The target was Surface-adhesin protein E-like domain-containing protein from Acinetobacter rudis.

Target sequence: MLKKVIVATILTLSTVASADAYRREFEYYMRLDTQDREKYTAFLLSLDWYNVLEKNHGDFIYQMNLSKVGKINLDGITKVWVKSIFQEASDLQVYTEHDYALELYQYDCDKKNFILLQSKIYKLGGRVNKNINAPRLVWTPIIDGSDDEKIFQAACFYAAIQSI

Starting minibinder: MSEEEKEVFEYAEYKVGLAISNFKYNVLMGVAEVLAEAEDNPEMTNEDVLDKIKDVIETELEGLVAMLDFIYDVVKFELEEIEEEES

The predicted pose of the binder on its target:
């Protein structure tokens, strides 16, 4: 039952060209025998702060701590930290070049919704912290074709491989 | 080249781009962290700093190669599936 729910969730997430990436990887992963699957599980879950989305030719990069994506619970929910890296600075922006934010997202992989739980901002190297009041406890739909969808699909894929 | 094959190569382009970008930015961040540590720790020699920077680069390079190998395996699998369906 859990395997069928995870597989159905992954298959229903596959809707747009480049957004198909994690569906393709999941399908390959599920075709492996047990030994090879365990090898790729170890590799994929060793990827700490790995790029899951890049915008504006690298001006904005989003990373996920893939070893710490939560297992999907019985309600289809997982939690993940997302690091947003800002490669461009301006005199009028809060961020300087290479600043980053850490944000804790909760995803419903079945309903395609999210909640932002925490948001924190840092300088490169982690020396300066700046807390931004960002947590909201409201489920927000993930829009098809959006950047939020790409991050969502990565989170749900890595949560799925942890739960198998 | 069929439409399905084009989509597989679009996947590859997207994922390879993410992998290369990941290498660049994680090396940048890792080096910055080593330099920040050195600023706070007067017992770190210049040799210690260089050794840690080398470790950052080597670790991220190993991750890049492993991810490219995984992407290659996915592409190979997808292209073989397409070829079987066309035969």

All structures and binding changes described here were computed, not measured.

Trial 1, Y11W in the binder's first helix, was predicted to reduce affinity greatly. The tyrosine had rested against target A21, R24 and E25, hydrogen-bonding to the glutamate. The variant could not be placed reliably, so no new contacts explained the loss. The starting sequence remained the working design.

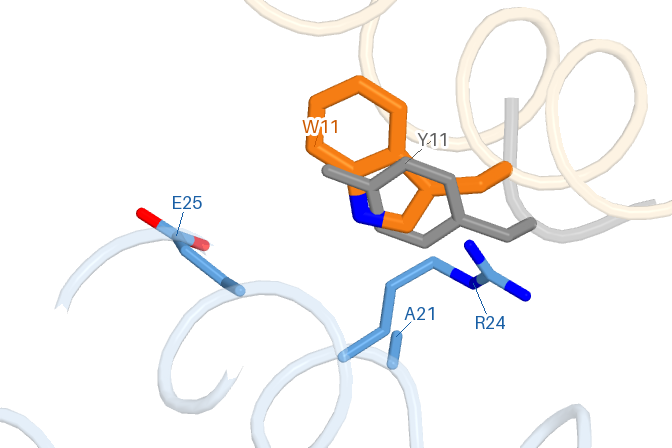
Y11W, with the old side chain gray, the new one orange, and target A21, R24 and E25 blue. These views use one predicted model apiece and draw its polar contacts as dashes; only those that persist from model to model count as bonds in the text.

Trial 2, Y25E in the first helix, gave a stronger predicted binder. The tyrosine had leaned on target I61. Glutamate kept that contact, reached target I85 and hydrogen-bonded to target H98, suggesting that these strands suited a flexible hydrogen-bond acceptor. Y25E was carried forward.

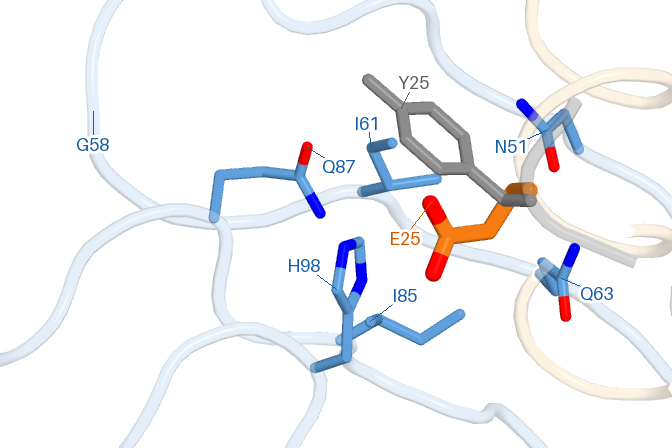
Y25E beside target I61, I85 and H98.

Trial 3 combined E7Q, N22V and D73V, which sharply lowered predicted affinity. Binder E7 had formed a salt bridge with target R24, while binder N22 and D73 had hydrogen-bonded to the target's N51 backbone and Y40, respectively. Valine side chains cannot hydrogen-bond, a plausible cost, but no dependable complex emerged and no change was isolated.

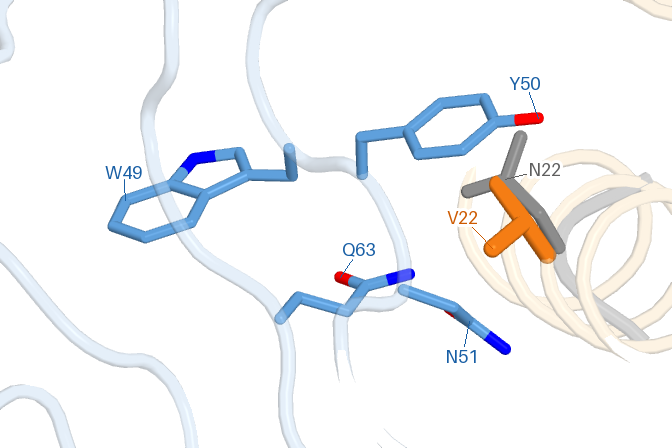
N22V, overlaid on the earlier pose, near target Y50, N51 and Q63.

In trial 4, Y11F, S21A and E81Y made the predicted interface much worse. They removed the hydroxyls that had bonded to target E25 and E54, and the charge paired with target R31. These polar losses may have added up, though the variant's placement was uncertain.

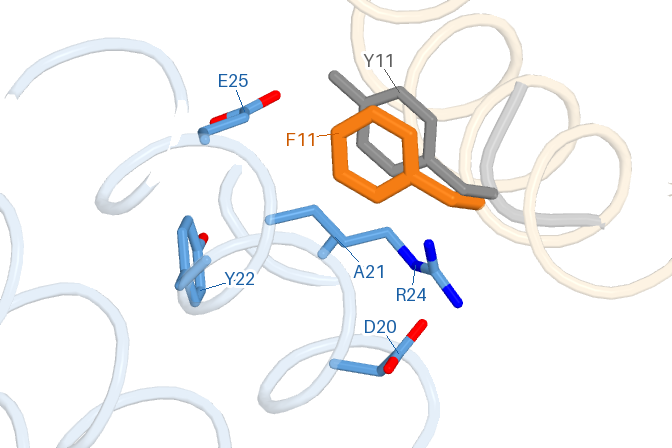
Y11F, overlaid on the earlier pose, near target A21, R24 and E25.

Trial 5, with V8Q, Y14H and F70H, was expected to bind worse. Binder position 8 still only grazed target R24, while H14 lost most of the tyrosine's packing against target A17, S18 and A21. On the second helix, H70 hydrogen-bonded to target E25 and exchanged target Y28 for F43. The smaller, more polar rings may have covered these surfaces less well.

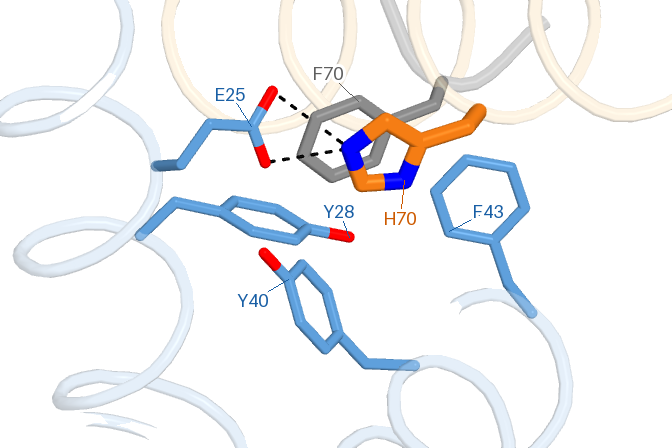
F70H among target E25, Y28, Y40 and F43.

Trial 6, the Y11V, K15Y and E25T variant, was predicted to reduce affinity. Binder positions 11 and 15 lost their steady contacts, including a hydrogen bond and a salt bridge to target E25. Binder T25 bonded to target N51 instead of H98, and the binder shifted, perhaps because widely spaced anchors on its first helix were lost together.

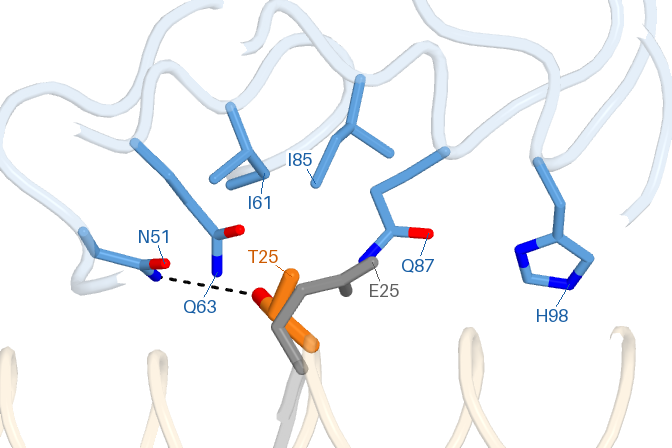
E25T near target N51, I61, I85 and H98.

Trial 7, N26E in the first helix, gave a far weaker predicted binder than the working design. Asparagine had hydrogen-bonded to the target's W49 backbone and Q63, whereas glutamate merely brushed them. An amide both donates and accepts hydrogen bonds, so a longer side chain that only accepts probably fitted poorly.

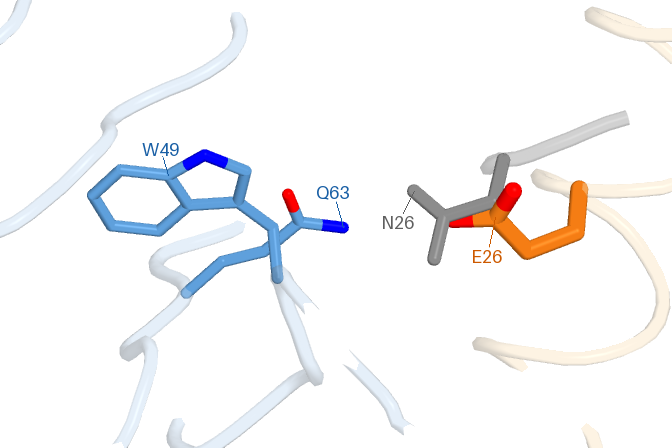
N26E beside target W49 and Q63.

Trial 8, E78P, lowered predicted affinity steeply. The glutamate had formed a salt bridge with target R24, and the variant found no reliable placement. Proline removed the charge and, lacking a backbone amide hydrogen, may also have distorted the second helix.

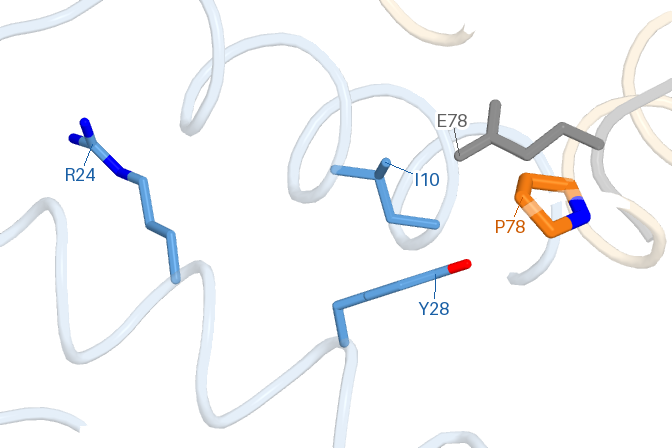
E78P with target R24 and Y28.

In trial 9, Y14E and E33D, both in the first helix, improved the predicted interface. Binder E14 gave up the tyrosine's packing against target A17, S18 and A21, and D33 only skimmed target G125 and G126, which hardly explained the gain. It may have arisen elsewhere, as binder K15, N22 and L28 gained contacts with the target's A21 backbone, Q63 and H98, respectively. Both changes joined Y25E in the working design.

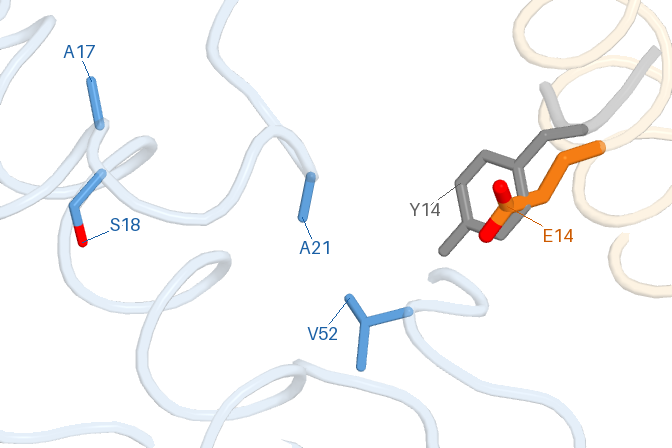
Y14E near target A17, S18 and A21.

Trial 10, K15R in the first helix, was expected to bind worse. Arginine preserved the salt bridge to target E25 but lost lysine's hydrogen bond to the target's A21 backbone. The shape of the charged group apparently mattered as well as its sign.

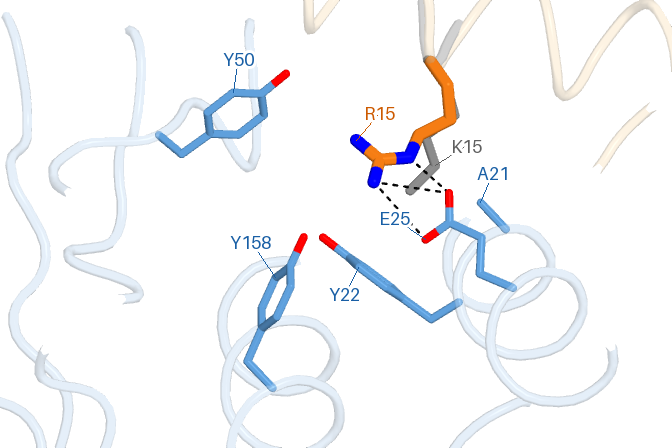
K15R beside target A21 and E25.

Trial 11, M29K in the first helix, was predicted to reduce affinity severely. Methionine had nestled among target I85, H98, Y100 and L124. No trustworthy arrangement emerged with lysine, plausibly because burying a charge in this largely nonpolar patch was costly.

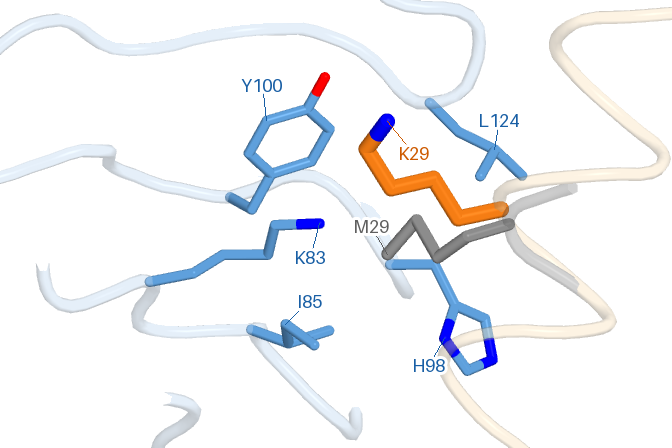
M29K, overlaid on the earlier pose, near target I85, H98, Y100 and L124.

Trial 12, with E4F, L28F and F77D, gave a weaker predicted binder. Binder F4 scarcely reached target R24, and F28 kept leucine's partners, target H98 and L124. Binder F77 had spanned target E27, Y28 and R31, whereas aspartate held only Y28. Its new hydrogen bond there may not have repaid the lost packing.

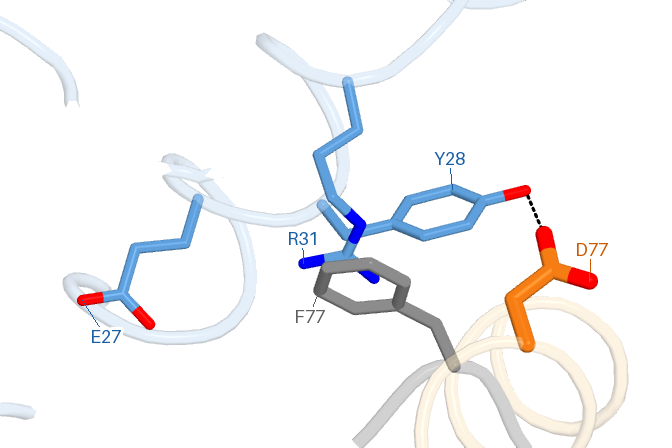
F77D beside target E27, Y28 and R31.

Trial 13 paired E7I with E81I, which greatly lowered predicted affinity. Binder E7 had only grazed target R24, but E81, on the second helix, had formed a salt bridge with target R31. Neither isoleucine made a lasting contact, suggesting that acids suited these arginines better.

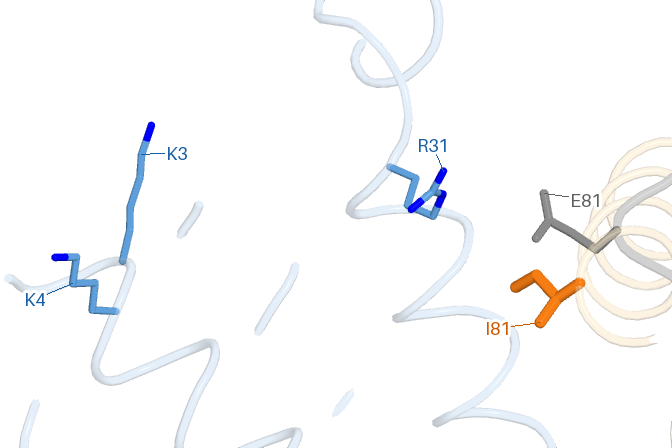
E81I with target R31.

In trial 14, E25Y, L28K and M67K made the predicted interface far worse. The restored tyrosine lay against target Q63, I85 and Q87 without bonding to H98, although binder K28 bonded to target H98 and E97. On the second helix, K67 kept target Y50 but lost F43 and L44. A charge facing that hydrophobic patch was one possible cause.

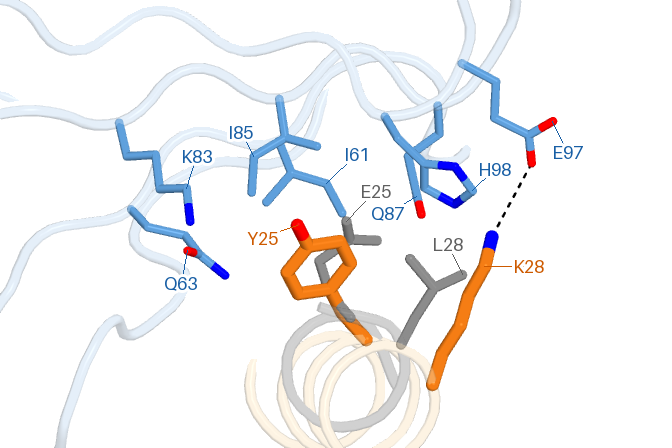
E25Y and L28K near target Q63, I85, Q87, E97 and H98.

Trial 15, with Y11W, N22T and A66M, was expected to bind better, and all three entered the working design. Like the tyrosine, binder W11 lay against target R24 and E25 and hydrogen-bonded to the latter. Binder T22 kept its bond to the target's N51 backbone and traded one to Q63 for another to N51. Binder M66 offered target F43 a larger nonpolar partner than alanine. Since Y11W alone had fared badly in trial 1, its effect seemed to depend on the surrounding sequence.

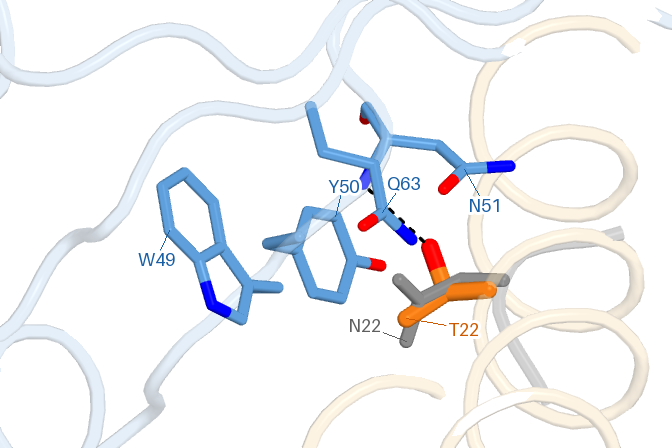
N22T beside target Y50, N51 and Q63.

Trial 16, W11Q, was predicted to reduce affinity greatly. Glutamine retained none of tryptophan's steady contacts with target R24 and E25, and the binder moved. Because glutamine can also donate hydrogen bonds, the missing ingredient was probably a broad ring.

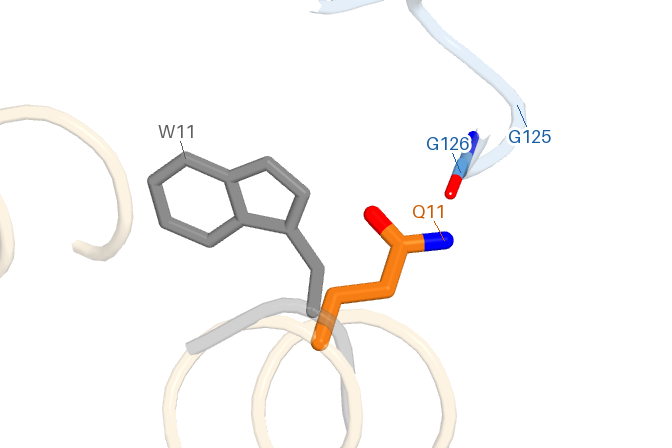
W11Q, with the old binder overlaid on the new pose, near target G125 and G126.

Trial 17, G17K with L18E in the first helix, gave a much weaker predicted binder. Leucine had lain along the target strand from N51 to E54. Glutamate only brushed target N51 and V52, binder K17 found no steady partner, and the binder shifted. Lost nonpolar packing was a likely cause, though neither change was tested alone.

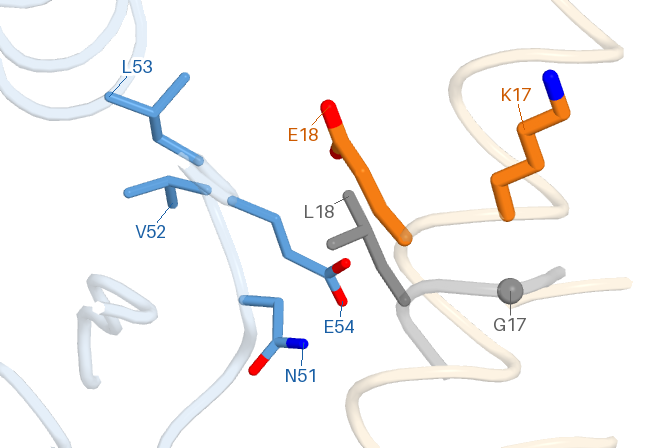
L18E and G17K beside target N51, V52, L53 and E54.

The best design came from trial 15. It carried Y11W, Y14E, N22T, Y25E, E33D and A66M, and was predicted to bind far better than the start, with a confidently modelled interface.

Final sequence: MSEEEKEVFEWAEEKVGLAISTFKENVLMGVADVLAEAEDNPEMTNEDVLDKIKDVIETELEGLVMMLDFIYDVVKFELEEIEEEES

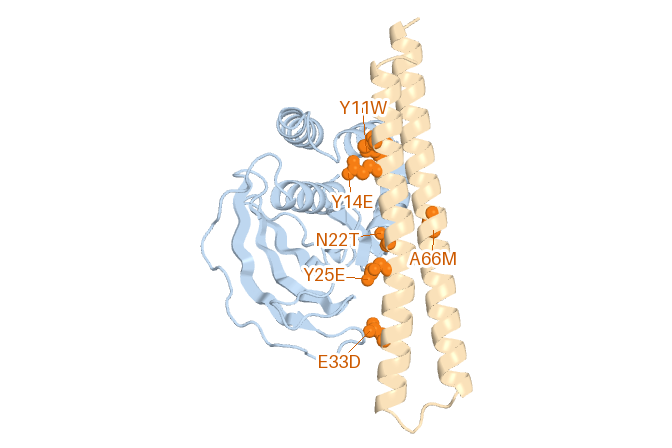
The final complex, with the target pale blue, the binder pale orange and the changed side chains as orange spheres.

On the binder's first helix, the predictions favored a hydrogen-bonding aromatic at 11 and lysine at 15, both facing target E25. Along the target's strands, they favored leucine at binder position 18, small polar side chains at 21 and 22, glutamate at 25, asparagine at 26 and methionine at 29. On the second helix, they favored nonpolar residues at 66 and 67 against target F43, phenylalanines at 70 and 77 around target Y28, and acids at 73, 78 and 81 for target Y40, R24 and R31. Many of these preferences rested on combined changes, with the most direct evidence at binder positions 11, 15, 25, 26 and 29. The predictions argued against putting charges on nonpolar patches, shrinking the ring at 11, removing polar anchors or placing proline in the second helix.